The target is a phage-related protein from Persephonella, possibly a single domain of it: MAEILVLTDDKVYRLYILDSVVKDIDKLKDKRSIKSIKIGIGRLAERIPNKPEQWESIKGCENLFELKIKPYRLACYVKGMDILILHIWRVQKNMSKQKRVDIEKACRIAKEVKDEFEKLVRGI

The starting binder is an antibody Fv: VH: EVQLQQSGPELVKPGASVKISCKASGYTFTYFYINWMKQSPEKSLEWIGEIYAGNGVTTDNQKFKAKATLTVDKSSSTAYMQLKSLTSEDSAVYYCARGTGTYWGQGTSVTVSS VL: DIVLTQSPASLAVSLGQRATISCRASESVKGALSAELQWYQQKPGQPPKVLIYAADILESGVPARFSGSGSGTDFSLNIHPVEEDDIAMYFCQQSVNRRITFGGGTKLEIK

Co-folded model of the target and the binder:
């Protein structure tokens, strides 16, 4: 099972990330993309975006949302003030099948880690 | 707006104790850690320890373990640091901060003089 | 504890030019995703104010003429162009495993 790592605990929201997502970000090798992702995560720690072009619920998956940092998407599981980043993918134009695959993967991961995550944040 | 308001300056004699307060406002106090720092003239900042406002659990710098005691009062949204057995080496400005330092209190000057 | 060594101890820079402050850690300060390294500005009589977190991420409301760089054990704060308002002390800080240490500080002056 993927390990849950703490990202921030001194902002409005406490952020967490799966070690698998950290590895996926490291594979990008592009410093501009990595910095853009880090900035977007930092902004999420201060405030959940209220526009669908930035933040959108993932239909059919309880408490799961899509953070949009062009061209990337991050699947975020939200429990109160605690947010777990559990999947990242790149969106390409006219690739709706790829988006569905990544959404289904995010939903599966959320089910697998939900109990561990909620136990972890309850102890805080 | 987030604020950390510290208690006023302290002038004390060697051997005494002081208790510095840090009153938080503008955010949910129990969701965050409070860290305490010491800044002496011509010296860098030193970390004293942290306390989680949600449950009062502390982690301290071993250097300050016998010197400083950290507590919180959830009902008043206030963190406290007690310094005991004061010597001239304890003369400094003491800060509280939310987390690593997103927001800082204004500082509390402690002067120990014989 | 992780020791942070700042250089130089003091720096005089002409208005409009570039100031560079170095921070070296005795061991890696890498966290989960980013380095756990912050930069602070402190003016006389005031508490420190965060400028940069995660080594290279600008804190909200801080002017873009401040920037951070580095990884592992070697980090820099850059100020370009230097303005009069930048006269201050500057500190680096690491927060690995929630155990905080600070660099010794760098005094920036305008010549």
């Amino acid at each position: 099972m993927a390990e849950i790592l703490v990202l921030t605990d001194d902002k409005v929201y406490r952020l967490y990330i799966l070690d698998s997502v950290v590895k996926d970000i490291d594979k990008l090798k592009d410093k501009r993309s990595i910095k853009s992702i880090k900035i977007g995560i930092g902004r999420l720690a201060e405030r959940i975006p209220n526009k669908p072009e930035q933040w959108e619920s993932i239909k059919g998956c309880e408490n799961l949302f899509e953070l949009k940092i062009k061209p990337y998407r991050l699947a975020c599981y939200v429990k109160g003030m605690d947010i777990l980043i559990l999947h990242i993918w790149r969106v390409q134009k006219n690739m709706s099948k790829q988006k569905r695959v990544d959404i289904e993967k995010a939903c599966r991961i959320a089910k697998e880690v939900k109990d561990e995550f909620e136990k972890l944040v309850r102890g805080i | 707006e987030v604020q950390l308001q510290q208690s006023g300056p302290e002038l004390v004699k060697p051997g005494a104790s002081v208790k510095i307060s840090c009153k938080a406002s503008g955010y949910t106090f129990t969701y965050f850690y409070i860290n305490w720092m010491k800044q002496s003239p011509e010296k860098s900042l030193e970390w004293i320890g942290e306390i989680y406002a949600g449950n009062g659990v502390t982690t301290d710098n071993q250097k300050f373990k016998a010197k400083a005691t950290l507590t919180v009062d959830k009902s008043s949204s206030t963190a406290y640091m007690q310094l005991k057995s004061l010597t001239s080496e304890d003369s400094a400005v003491y800060y509280c901060a939310r987390g690593t330092g997103t927001y800082w209190g204004q500082g509390t000057s402690v002067t120990v003089s014989s | 504890d992780i020791v942070l060594t700042q250089s130089p101890a003091s720096l005089a820079v002409s208005l409009g030019q570039r100031a560079t402050i170095s921070c070296r850690a005795s061991e890696s300060v890498k966290g989960a995703l980013s380095a756990e390294l912050q930069w602070y500005q402190q003016k006389p009589g005031q508490p420190p104010k965060v400028l940069i977190y995660a080594a290279d991420i600008l804190e909200s409301g801080v002017p873009a003429r401040f920037s951070g760089s580095g990884s592992g054990t070697d980090f820099s704060l850059n100020i370009h162009p230097v303005e009069e308002d930048d006269i201050a002390m500057y500190f680096c800080q690491q927060s690995v495993n929630r155990r905080i240490t600070f660099g010794g500080g760098t005094k920036l002056e305008i010549k």

Numbering is sequential along each chain. Binder residues carry the label VH or VL, and unlabelled residues belong to the target. All structures and outcomes here are computed, and none comes from an experiment.

The site includes a strand running from L5 to T8, the charged loop D9, D10 and K11, and a helix bearing K35, K38 and G42. Initially, VH CDR-H3 hydrogen-bonds to D10, while the VL loops lie against the helix. Each round mutates the running best, beginning with the starting binder.

Problem. What does VL E36Y do in CDR-L1?

Solution. It is predicted to be strongly deleterious. The glutamate has no lasting contact with the target, yet with tyrosine the complex cannot be modelled reliably, so contacts offer no explanation.

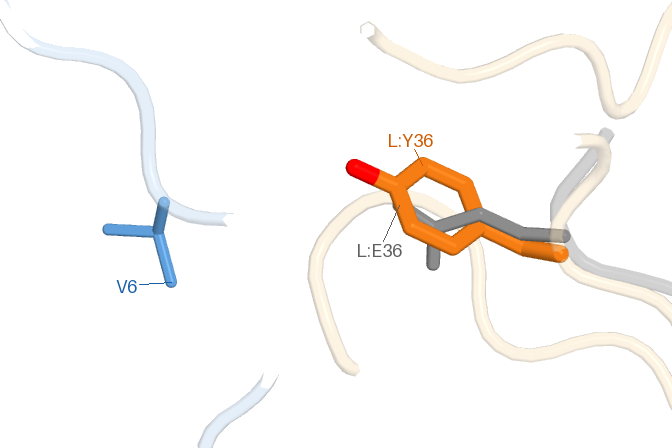
VL E36Y near V6, with the old side chain gray, the new one orange and target residues blue, as in all close-ups. Dashes in these pictures mark polar contacts in a single prediction; the discussion ignores those that don't recur across predictions.

Problem. How do VL S34A and VL E59P fare together?

Solution. The modelled interface deteriorates sharply. Alanine still touches K38 but lacks the hydroxyl that bonded to it, and proline gives up the salt bridge to K11. Either polar loss could outweigh the relief of repulsion between VL E59 and E46.

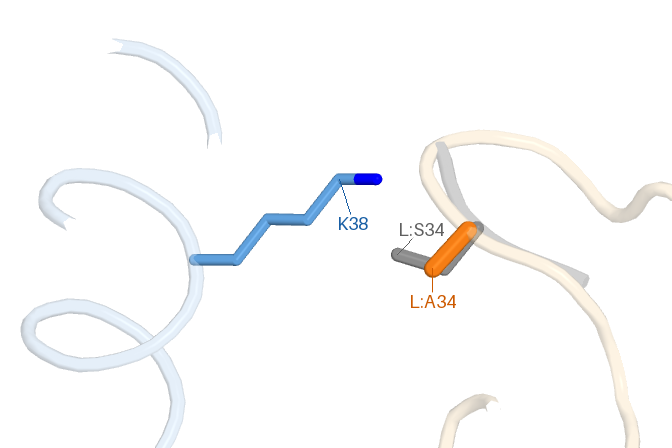
VL S34A beside K38.

Problem. What follows from VL A35W in CDR-L1?

Solution. The variant is predicted to bind worse. Neither alanine nor tryptophan engages the target consistently, so the added bulk has no visible return in this setting.

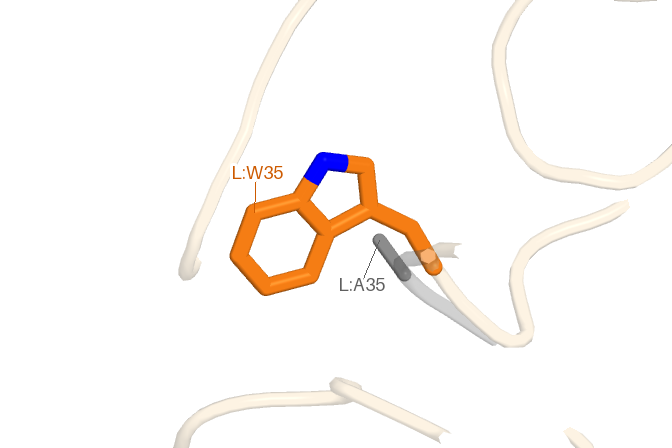
VL A35W, with no target residue near enough to draw.

Problem. What is the joint effect of VH Y52N, VH T102Y, VL E36Y and VL E59Q?

Solution. The set is predicted to be beneficial and becomes the running best. VL Y36 bonds to the V6 backbone. VL Q59 trades the K11 salt bridge for a hydrogen bond to E46, which the glutamate probably repelled. VH N52 loses the tyrosine's contact with I124, and VH Y102 rests against D10 and K11 instead of bonding to D10. Nearby, VL A54 and VL D56 gain polar links to K38. No single mutation can take the credit, but VL E36Y evidently depends on its context.

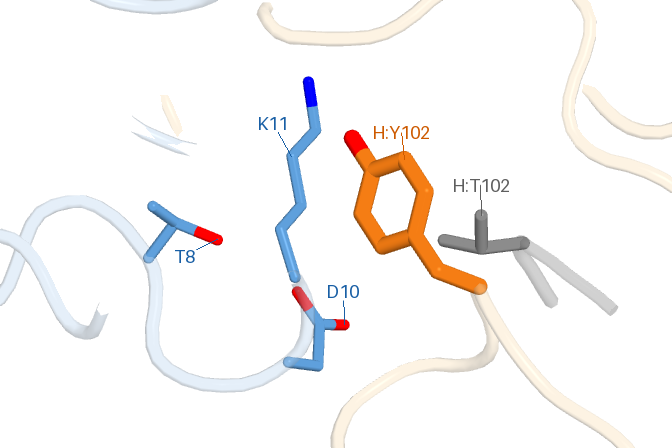
VH T102Y with T8, D10 and K11.

Problem. What happens with the reversion VH Y102T?

Solution. The modelled interface improves, giving a new running best that retains the other three mutations. Threonine hydrogen-bonds to D10 and K11, where tyrosine only leaned on them, and VH T100 gains bonds to D9. A small hydroxyl side chain seems well suited to this charged loop.

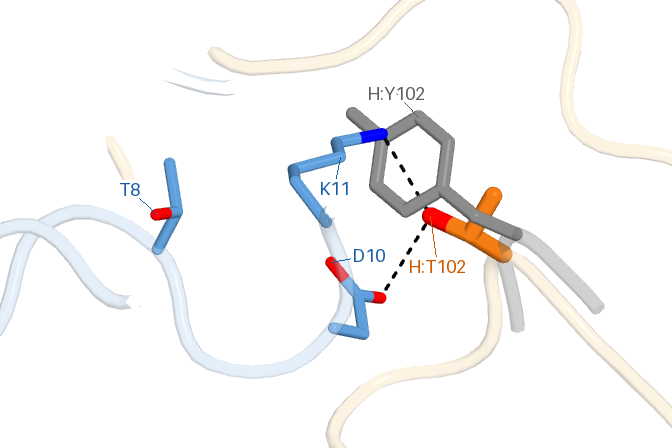
VH Y102T with T8, D10 and K11.

Problem. How does the design respond to VH T30Y, VH Y31N, VH T102R and VH Y103F?

Solution. Predicted binding is far worse. VH R102 reaches E46 for a salt bridge, but forfeits threonine's side-chain bonds and brings positive charge close to K11, a plausible cost. VH N31 keeps the backbone bond to R14, while VH positions 30 and 103 remain marginal.

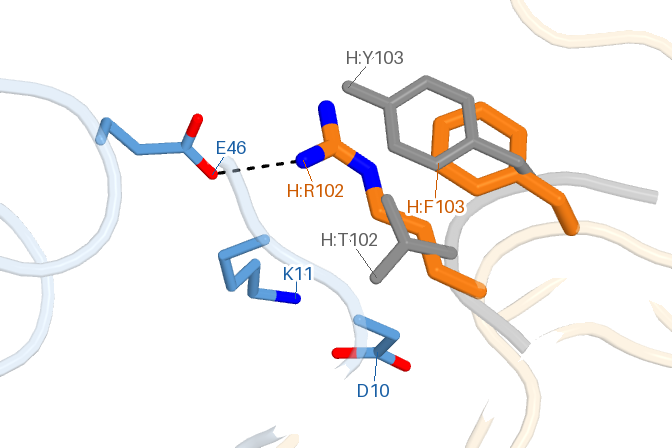
VH T102R and VH Y103F with D10, K11 and E46.

Problem. What comes of pairing VH Y31N with VH G54Q?

Solution. The pair is predicted to be deleterious. VH N31 preserves the backbone bond to R14 and lies against that residue, and VH Q54 reaches I124, which glycine did not. These added contacts do not explain the decline.

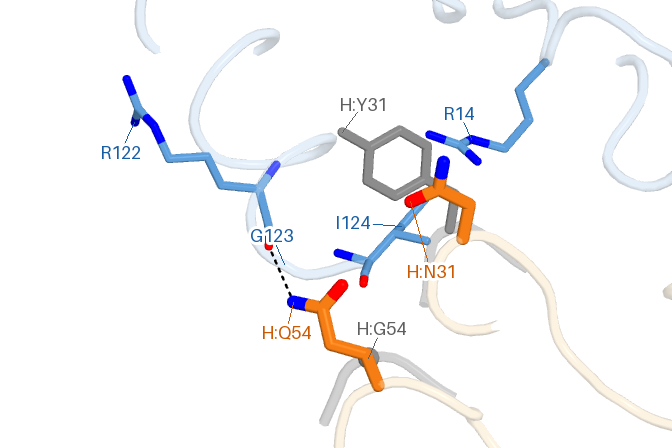
VH Y31N and VH G54Q with R14, R122, G123 and I124.

Problem. What does the reversion VH N52Y do in CDR-H2?

Solution. The modelled interface deteriorates. Unlike asparagine, tyrosine touches I124 and bonds to its backbone, and VL R98 gains a salt bridge to D9. However, VH T100 loses a hydrogen bond to D9, so the larger residue may disturb the fit of CDR-H3.

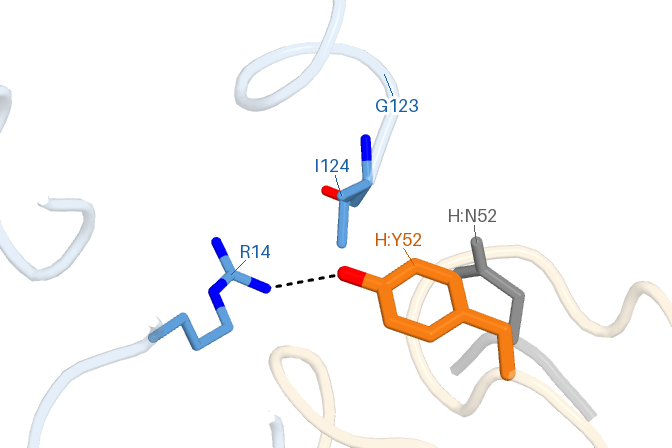
VH N52Y with R14, G123 and I124.

Problem. How do VH G54E, VH G99S, VH T102L and VL I57V perform together?

Solution. They are predicted to bind much worse. Leucine covers D10 and K11 but cannot replace threonine's hydroxyl. VH S99 gains a bond to the D9 backbone, while VH T100 loses its bonds to D9 and VH R98 its bond to K11. VH E54 finds no partner, and VL V57 still meets K38. The eroded CDR-H3 network is the likeliest cause.

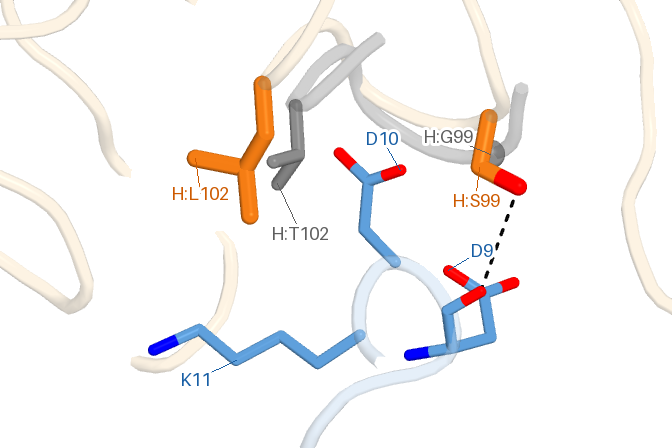
VH T102L and VH G99S with D9, D10 and K11.

Problem. What results from VH T100W with VL A32W?

Solution. The predicted effect is severely deleterious. VL W32 exchanges alanine's contact with L5 for a broad patch including L7, V22, I25 and I41. But the binder shifts, VH W100 loses threonine's bonds to D9 and D10, and neighboring loop bonds disappear. The new hydrophobic contact apparently cannot compensate.

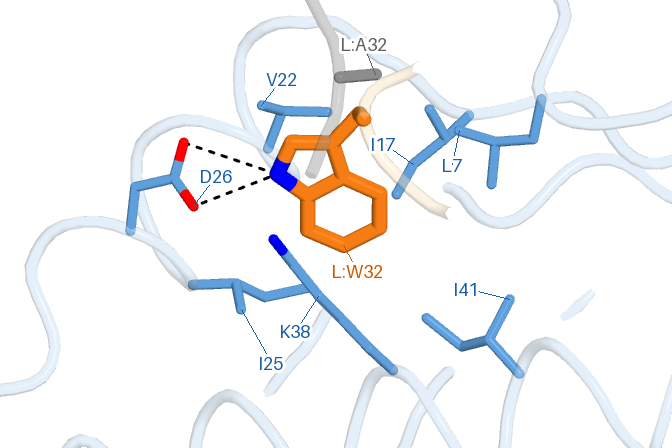
VL A32W with L7, I17, V22, I25, D26, K38 and I41.

Problem. What about VL Y36V with the framework mutation VL Y53W?

Solution. The modelled interface deteriorates greatly. VL W53 extends beyond K11 to T8, G42 and A45, but valine loses the tyrosine's bond to the V6 backbone. Bonds from VH T100 to D9 and from VL D56 to K35 also vanish, suggesting that the extra surface comes at the expense of polar anchors.

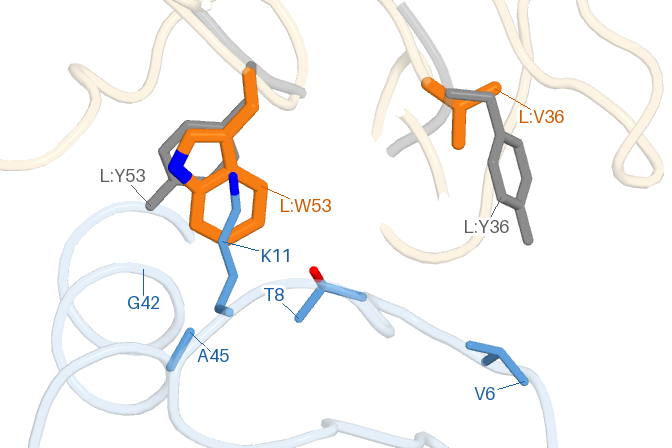
VL Y53W and VL Y36V with V6, T8, K11, G42 and A45.

Problem. How does the combination VH Y31L, VL Y53V, VL A54Y and VL D56E fare?

Solution. It is predicted to bind far worse, and no dependable binding mode emerges. The original residues contact R14, K11, K38 and K35. Reshaping CDR-L2 beside the helix may be responsible, but the effects cannot be separated.

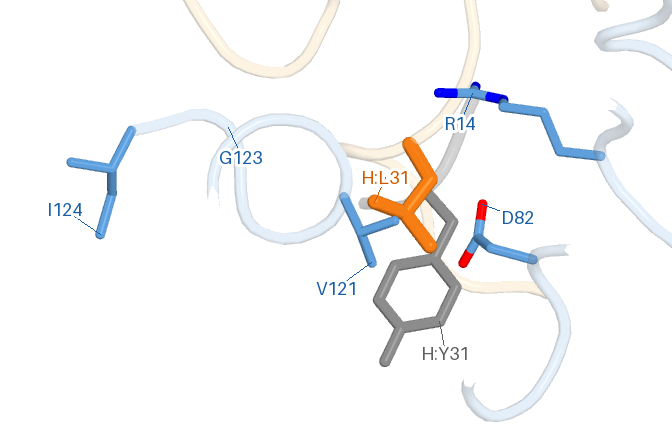
VH Y31L with R14, D82, V121, G123 and I124.

Problem. What is the effect of VH N52F, VH G54E, VH T102D and VL Q59E?

Solution. The set is predicted to be highly deleterious, leaving the binder's placement uncertain. VH T102 bonds to D10 and K11 beforehand, and VL Q59 now bonds to K11. Acids at these positions could be repelled by D10 and E46, although no reliable structure confirms this.

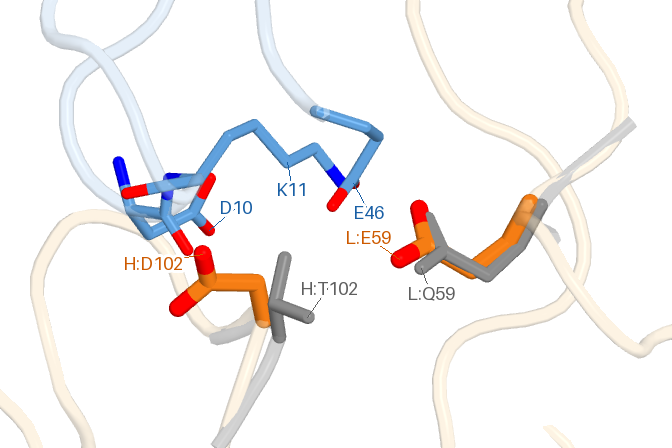
VH T102D and VL Q59E laid onto the earlier design's pose, with D10, K11 and E46.

Problem. What happens when VL G31K accompanies VL A35W?

Solution. The variant is predicted to bind better and becomes the running best. Where alanine touched only L7, tryptophan bonds to the L7 backbone and spans L7, T8, K38, I41 and G42, joining strand to helix. VL K31 merely grazes L5, which glycine did not reach. The contrast with round 3 may reflect the lysine or the mutations retained since then.

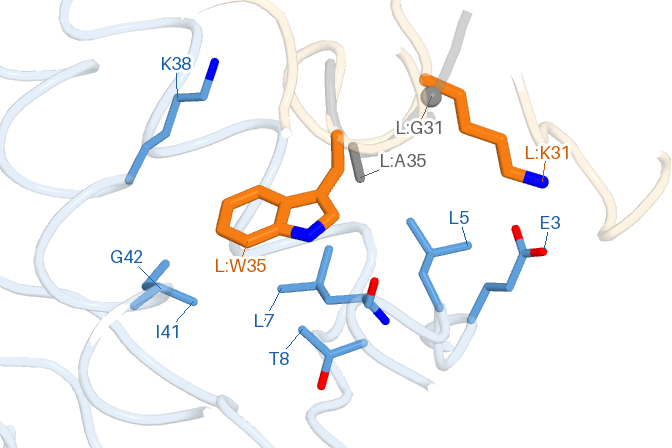
VL A35W and VL G31K with E3, L5, L7, T8, K38, I41 and G42.

Problem. How do VH R98K and VL Y36W affect the complex?

Solution. The modelled interface deteriorates markedly. Lysine keeps arginine's bond to the K11 backbone but loses the one to D10. VL W36 touches L7 instead of bonding to V6, and VL W35 loses its bond to L7. Even substitutions within a chemical class seem to upset these backbone contacts.

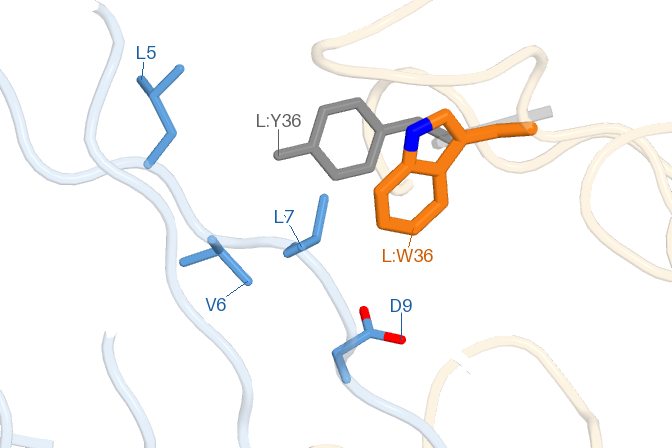
VL Y36W with L5, V6, L7 and D9.

Problem. What does VL W35L do on its own?

Solution. It is predicted to bind far worse. Leucine retains none of the tryptophan's contacts, and the VL D56 bond to K35 also goes. This isolates the value of VL W35 in the present background, probably owed to its broad ring and its NH donor.

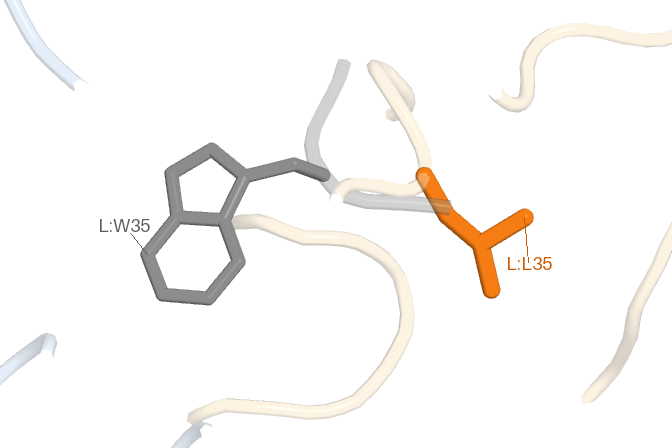
VL W35L, with the old binder laid onto the new pose and no target residue near enough to draw.

Problem. What follows from VH Y31A, VH R98K, VH G99Y and VH T100W?

Solution. Together they are predicted to be strongly deleterious, and no trustworthy complex is obtained. The replaced residues bond to R14 and the D9 to K11 loop, apart from VH G99, which only brushes that loop. Lost hydrogen bonds and crowding are plausible causes.

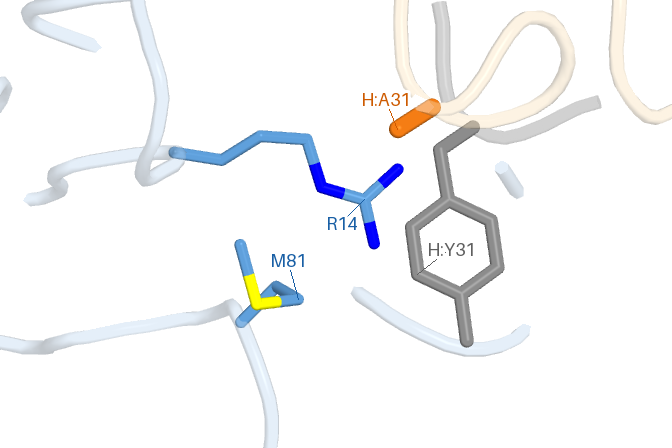
VH Y31A laid onto the earlier design's pose, with R14 and M81.

The overall best is the design from round 14, carrying VH Y52N, VL G31K, VL A35W, VL E36Y and VL E59Q. It is predicted to bind far better than the start, and its interface is modelled with confidence.

Its sequence is: VH: EVQLQQSGPELVKPGASVKISCKASGYTFTYFYINWMKQSPEKSLEWIGEINAGNGVTTDNQKFKAKATLTVDKSSSTAYMQLKSLTSEDSAVYYCARGTGTYWGQGTSVTVSS VL: DIVLTQSPASLAVSLGQRATISCRASESVKKALSWYLQWYQQKPGQPPKVLIYAADILQSGVPARFSGSGSGTDFSLNIHPVEEDDIAMYFCQQSVNRRITFGGGTKLEIK

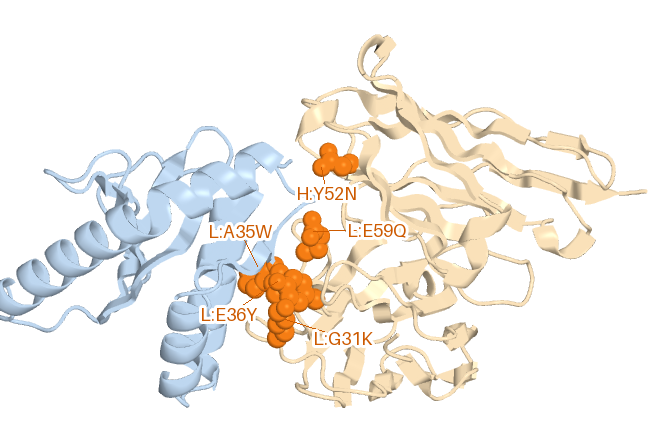
The whole final complex, with the target pale blue, the binder pale orange and side chains that differ from the start as orange spheres.

The predictions favor a binder that meets the D9 to K11 loop with well-placed hydrogen bonds, from arginine at VH 98 and small hydroxyl side chains at VH 100 and VH 102. Along the strand, they favor tryptophan at VL 35, reaching from L7 to the helix, and tyrosine at VL 36, bonding to V6. Neither helps when added alone to the starting binder.

On the helix side, hydrophobic VL L33 and VL I57 flank K38, and VL D56 pairs with its charge. The favored design has neutral amides at VL 59, beside K11, and at VH 52, which in the final model bonds to the G123 backbone. The predictions argue against bulky or charged replacements for the CDR-H3 threonines, against shrinking VL W35, and against gaining surface contact at the cost of established hydrogen bonds.